Q: The target is a hemerythrin-like domain-containing protein from Moritella, and the binder is a 63-residue minibinder.

Target sequence: MLSLIIKDHKQVEQLLNVLTEQLAELESEQEGVNFTLMGDIVNYLRNYIERYHHPKEDLIYSYYLEHYVEDAAMPNRLASEHQSLNFLSRELSSSLNMIQLDSVMPFDELAAQLKEFVNKQRAHIQYETNVVMPLMAEKFTPDDWCHIEHLWKNGSLQEVQTIAEFNDTYNQLKQLIVQAGFTCEAEEDLCLV

Starting design: QLEAFVRARPNYTDEERALLIRLIGMTDLAAAREAVADFERRHPMSDEARAFAEFILLLIENQ

Predicted starting complex, target first:
């Protein structure tokens, strides 16, 4: 399961790099800004992250807290950061939709929303890589991973249909990213577990 | 930051800790895999250290 999370993070980082370049264009000139591409990237990240990626991480970390931490008052920073990121992505998606519909949106406000989202998403991935995933990698036995995988498959919603839809959407995004003049080193598939 | 994590863990031997810190600094997956294989030829490796080494290899692979 860690390999799937790491691959998801690499894909998210590649999309964040495109958003970062678009932020620089938005802050300086706005002539190179592709609002349709930004909207498509943010909508993909929001839908994939909220419906698939965060629920998986929340399950794994809840298992760790339940089996390896005795302090019932231990705060769940991971879930709190997921809620904050979900709010920011929804706000950003709404702002980009307003631009695509009528183009009346303060670009200073959009730039601030985009900057906060990108910065918090990157910091969140660093928190997971440097703090959360090391705890899991050290403590979880093969039996723990087997139990977590069983819980995920039995409790997961529409895993198979959502994976296929996200792969199709991501492949379309790769084409748009290349057409916009960026390099795309995307993985062939997201997660097929 | 991962180096600080490894240095703080009391459950690794000095040899295991040195391997893990070396792996964290690597970028070449083939060299990292050889470092693990070379260690295993000379030392027993705990299940925890092996699991953490595999995590570092995954990070290197996905850079």
């Amino acid at each position: 399961m860690l390999s799937l999370i790491i691959k998801d993070h690499k894909q998210v980082e590649q999309l964040l790099n495109v958003l970062t370049e678009q932020l620089a264009e938005l802050e300086s000139e706005q002539e190179g800004v592709n609002f349709t591409l930004m909207g498509d990237i943010v909508n993909y990240l929001r839908n994939y992250i909220e419906r698939y990626h965060h629920p998986k991480e929340d399950l794994i970390y809840s298992y760790y807290l339940e089996h390896y931490v005795e302090d019932a008052a231990m705060p769940n920073r991971l879930a709190s950061e997921h809620q904050s990121l979900n709010f920011l992505s929804r706000e950003l998606s709404s702002s980009l939709n307003m631009i695509q519909l009528d183009s009346v949106m303060p670009f200073d406000e959009l730039a601030a929303q985009l900057k906060e989202f990108v910065n918090k998403q990157r910091a969140h991935i660093q928190y997971e890589t440097n703090v959360v995933m090391p705890l899991m990698a050290e403590k979880f036995t093969p039996d723990d991973w087997c139990h977590i995988e069983h819980l995920w498959k039995n409790g997961s919603l529409q895993e198979v249909q959502t994976i296929a839809e996200f792969n199709d959407t991501y492949n379309q995004l790769k084409q748009l990213i290349v057409q916009a003049g960026f390099t795309c080193e995307a993985e062939e598939d997201l997660c097929l577990v | 930051q991962l180096e600080a994590f490894v240095r703080a863990r009391p459950n690794y031997t000095d040899e295991e800790r040195a391997l893990l810190i070396r792996l964290i600094g690597m970028t070449d997956l083939a060299a990292a895999r050889e470092a693990v294989a070379d260690f295993e030829r000379r030392h027993p490796m705990s299940d925890e250290a092996r699991a953490f080494a595999e995590f570092i290899l995954l990070l290197i692979e996905n850079q």

How does this design sit on the target?

A: All structures and binding outcomes here are model predictions, not measurements. The binder uses helices 1 and 4 and nearby loops. Its L2, F5, F52 and F55 surround target P134, while its L58, L59 and N62 lie against target I6. From a loop, binder R9 and Y12 make a salt bridge and a hydrogen bond to target E138.

Q: What does A51R in helix 4 do?

A: Predicted affinity increases sharply, and this variant becomes the current lead. The alanine only grazes target A137, whereas arginine is long enough to hydrogen bond to the backbone of target E138. Binder E48 also gains a salt bridge with target K139. These polar links plausibly outweigh the contact that binder F55 loses with target I6.

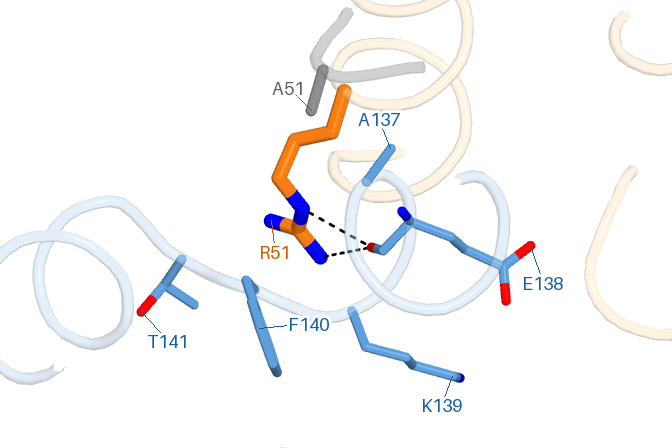
A51R beside target A137 to T141, with the old side chain in gray, the new one in orange and target residues in blue. Only one of the repeated predictions is pictured each time, with dashes for its possible hydrogen bonds; the text follows the consensus of the predictions, so the two can differ.

Q: And F52D, at the next position?

A: It ranks far lower than the current lead. The phenylalanine rests on target P134, and with aspartate the binder has no reliable placement. A short, negatively charged side chain may be hard to accommodate near that proline and the acidic target E138.

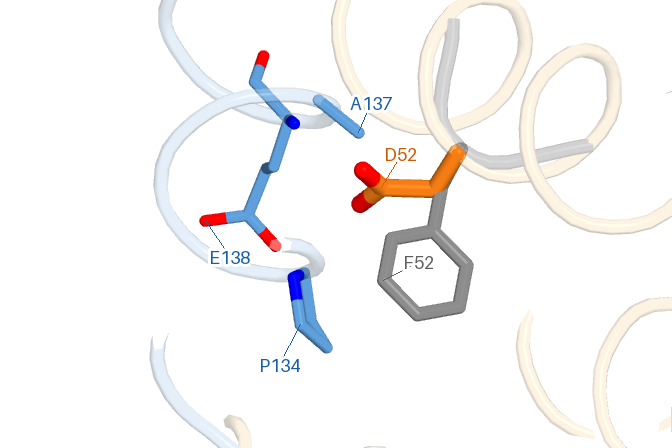
F52D laid onto the earlier design's pose, near target P134, A137 and E138.

Q: How does Q1S/N62A fare, with a mutation at each end of the binder?

A: It ranks higher and becomes the current lead, with A51R retained. Serine gives up the glutamine's hydrogen bond and most of its contact with target N130. Alanine loses the asparagine's packing against target I6 and K7 but keeps the backbone hydrogen bond to target K10. These losses don't explain the gain, and neither mutation can be credited alone.

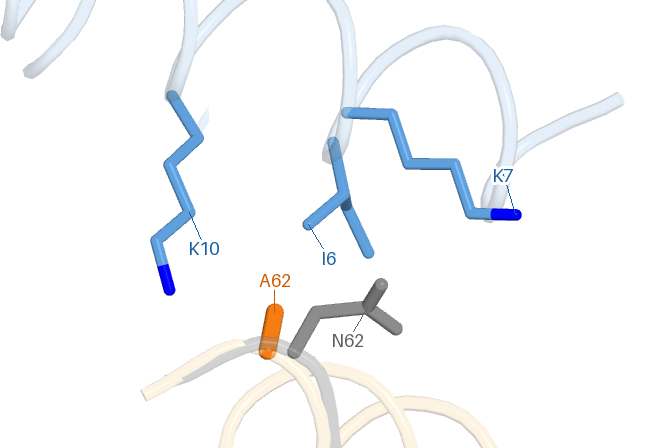
N62A with target I6, K7 and K10.

Q: What about F5M/E48W, in helices 1 and 4?

A: This is expected to be a much weaker binder. Methionine still touches target P134 and L135, though it replaces a rigid ring with a flexible chain. Tryptophan loses the glutamate's salt bridge to target K139 and hardly meets target E138. Either change could be responsible.

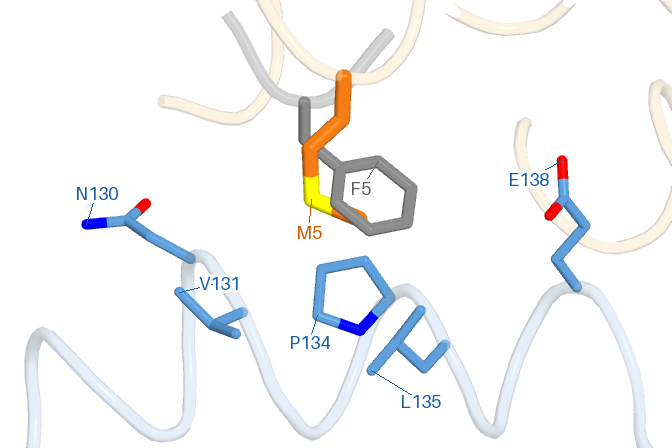
F5M among target N130, V131, P134, L135 and E138.

Q: What happens with N11H, in the loop after helix 1?

A: Predicted affinity is essentially unchanged, so the current lead stays. Asparagine and histidine both just brush target E138, which suggests a position at the fringe of the interface.

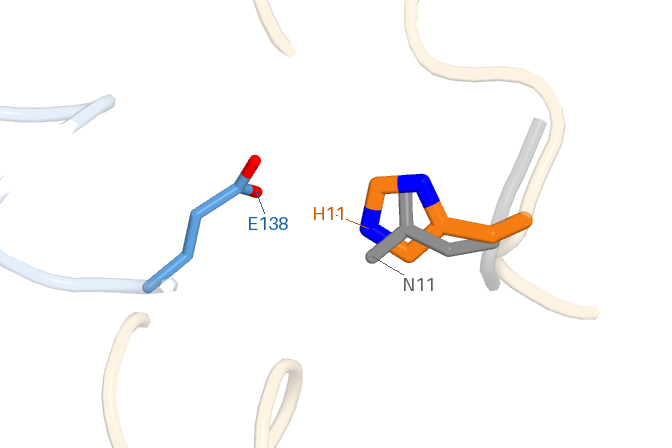
N11H next to target E138.

Q: And N11S/L58A, pairing that loop position with one in helix 4?

A: Predicted affinity decreases. Serine remains marginal to target E138, while alanine only skims target S3 and I6, where leucine packed against S3. Lost nonpolar bulk at position 58 seems the likelier cause, but the pair doesn't isolate it.

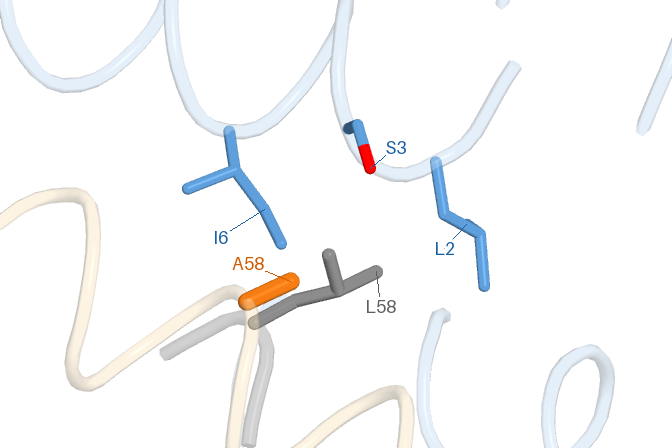
L58A with target L2, S3 and I6.

Q: How does F55L in helix 4 compare?

A: It ranks far lower. In the current lead, the phenylalanine spans target M133, P134 and A137, and with leucine the binder's position becomes uncertain. Hydrophobicity alone is apparently insufficient here, perhaps because the patch needs a broad, flat ring to cover it.

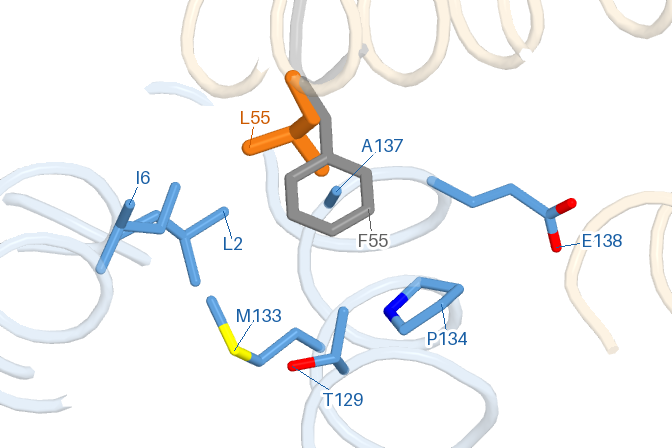
F55L laid onto the earlier design's pose, near target residues including M133, P134 and A137.

Q: What does the loop mutation Y12H do?

A: The variant is expected to be a weaker binder. Histidine keeps a hydrogen bond to target E138 but loses the tyrosine's packing against that residue. The larger ring therefore seems to contribute something beyond carrying a hydrogen-bonding group.

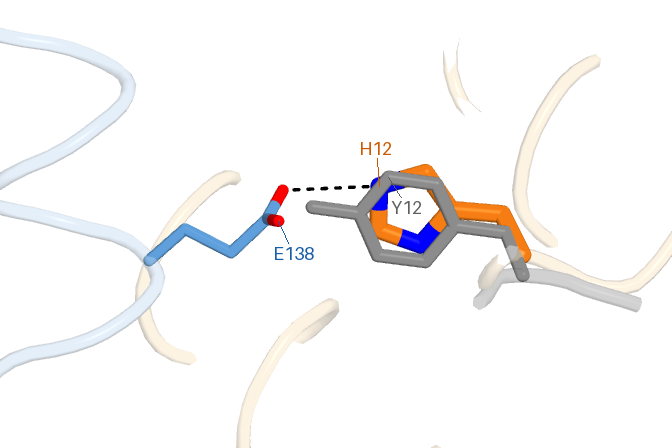
Y12H beside target E138.

Q: What about two tryptophans in helix 4, R51W/F55W?

A: Predicted affinity is far lower. In the current lead, R51 hydrogen bonds to the backbone of target E138 and F140, and F55 covers target M133, P134 and A137. The variant yields no dependable arrangement, so its contacts can't be read. Losing the arginine's bonds or crowding the surface with bulky rings could each contribute.

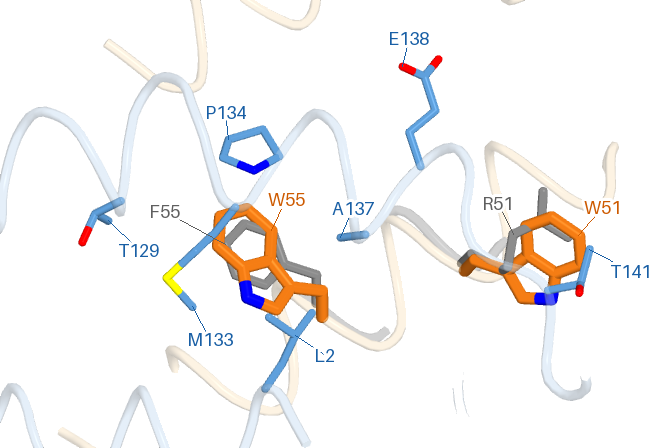
R51W/F55W with target residues including M133, P134, A137 and E138.

Q: And L2F, at the start of helix 1?

A: It ranks far lower. The leucine sits on target P134, and phenylalanine keeps that contact while adding target T129. Binder F55 also reaches the target's own L2. The contacts don't account for the drop, and they show that touching more of the target need not improve a design.

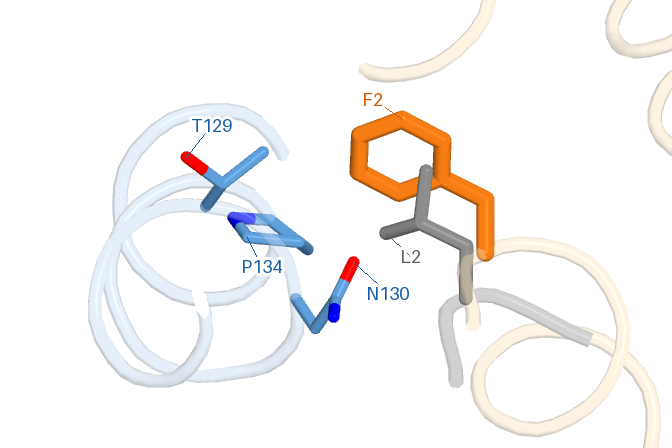
Binder mutation L2F near target T129, N130 and P134.

Q: How does F5V do, a turn further along?

A: Predicted affinity is lower. Phenylalanine lies against target P134 and L135, whereas the shorter valine scarcely reaches target N130 and P134. Binder R9, R51 and F52 gain packing against target E138 as binder E48 loses it, but that apparently cannot replace the ring.

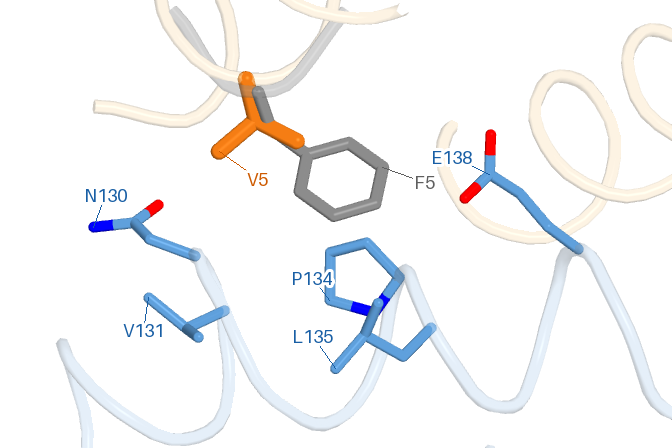
F5V with target N130, V131, P134, L135 and E138.

Q: What comes of F55W/A62N, both in helix 4?

A: This variant ranks lower. Tryptophan keeps target M133 and A137 and extends to target L2 and I6, but leaves target P134. The restored asparagine adds packing against target I6 and retains the backbone hydrogen bond to target K10. Losing the proline contact may matter, though A62N also reverses part of an earlier favorable pair.

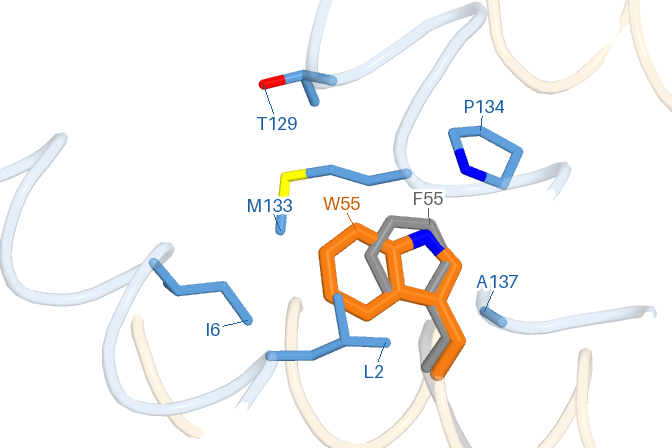
F55W among target L2, I6, T129, M133, P134 and A137.

Q: And F5Y, which adds a hydroxyl in helix 1?

A: Predicted affinity decreases. Tyrosine preserves the packing against target P134 and L135 and adds a hydrogen bond to target E138, so the contacts offer no clear reason. Possibly the new bond doesn't repay the cost of stripping water from the polar groups.

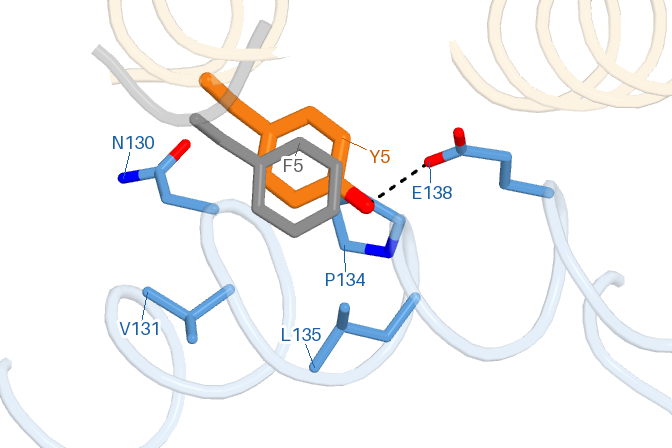
F5Y near target residues including P134, L135 and E138.

Q: What about the combination L2P/F5Y?

A: It is expected to be a far weaker binder than the current lead. Proline touches target N130 instead of P134, while tyrosine contacts target P134 and L135 and both packs against and hydrogen bonds to target E138. Binder E48 loses its salt bridge to target K139. Since F5Y alone costs less, L2P probably adds to the penalty, perhaps by removing the leucine's fit against target P134.

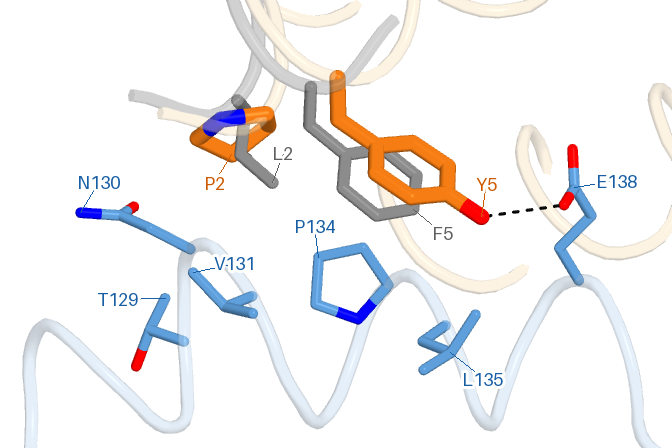
L2P/F5Y with target residues including N130, P134, L135 and E138.

Q: How does F55N, a small polar residue in helix 4, fare?

A: Predicted affinity decreases steeply. Asparagine hydrogen bonds to target W145 and the backbone of target A137 and F140. It still packs against A137 but gives up target M133 and P134. Binder F52 also comes away from target P134, and binder L58 from target S3. The new bonds seem a poor exchange for that packing.

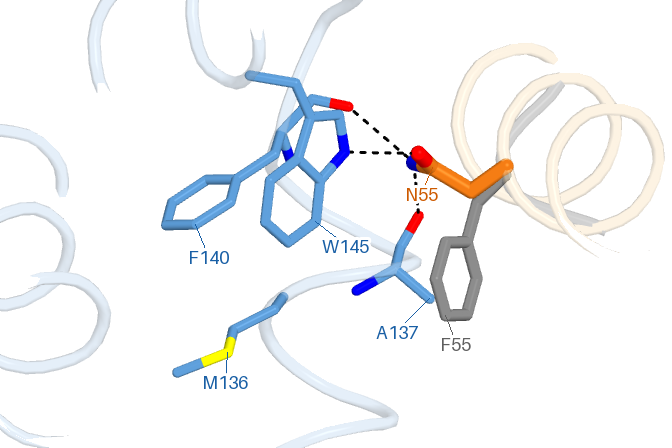
F55N with the old binder laid onto the new pose, near target M136, A137, F140 and W145.

Q: And F52Q, in the same helix?

A: It ranks far higher and becomes the current lead. Glutamine rests on target P134 as phenylalanine did and adds a hydrogen bond to its backbone, while binder L59 gains contact with target T129. Unlike aspartate, glutamine is neutral, has a longer reach and can donate a hydrogen bond, which may explain their opposite outcomes.

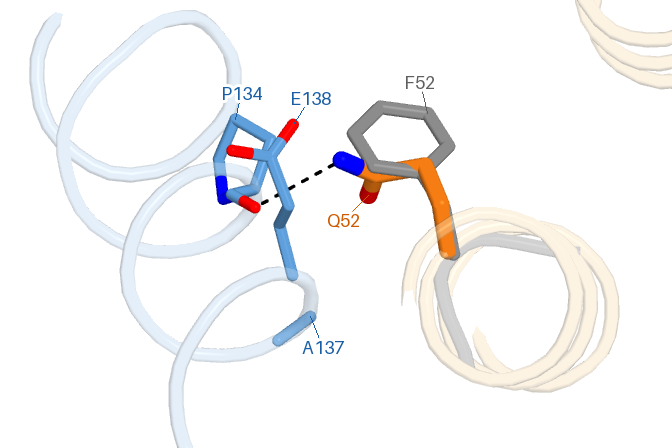
F52Q beside target P134, A137 and E138.

Q: Which design ranks highest overall?

A: The one carrying Q1S/A51R/F52Q/N62A. Its predicted affinity is far higher than the starting design's, and its interface is modelled with confidence.

Final sequence: SLEAFVRARPNYTDEERALLIRLIGMTDLAAAREAVADFERRHPMSDEARRQAEFILLLIEAQ

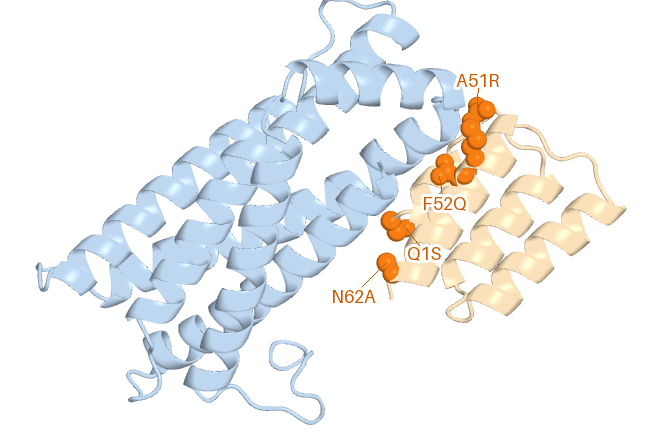
The whole final complex, with the target in pale blue, the binder in pale orange and side chains that differ from the start as orange spheres.

Q: What does this target want from a binder?

A: The predictions favor closely fitted nonpolar side chains around target P134, with leucine at binder position 2 and phenylalanine at 5 and 55. Beside these, they favor long hydrogen-bond donors that reach the target's backbone, namely arginine at 51 and glutamine at 52. The best-ranked design also keeps binder R9 and Y12 on target E138, binder E48 paired with target K139, and binder L58 and L59 against target I6. Small residues at binder positions 1 and 62 are favored as a pair, and position 11 tolerates histidine.

The predictions disfavor aspartate at 52, histidine at 12, phenylalanine or proline at 2, and smaller or more polar replacements at 5 and 55. Paired mutations that bring tryptophan into helix 4 also rank lower. An added hydrogen bond looks most useful when it reaches the target's backbone and leaves the packing around target P134 intact.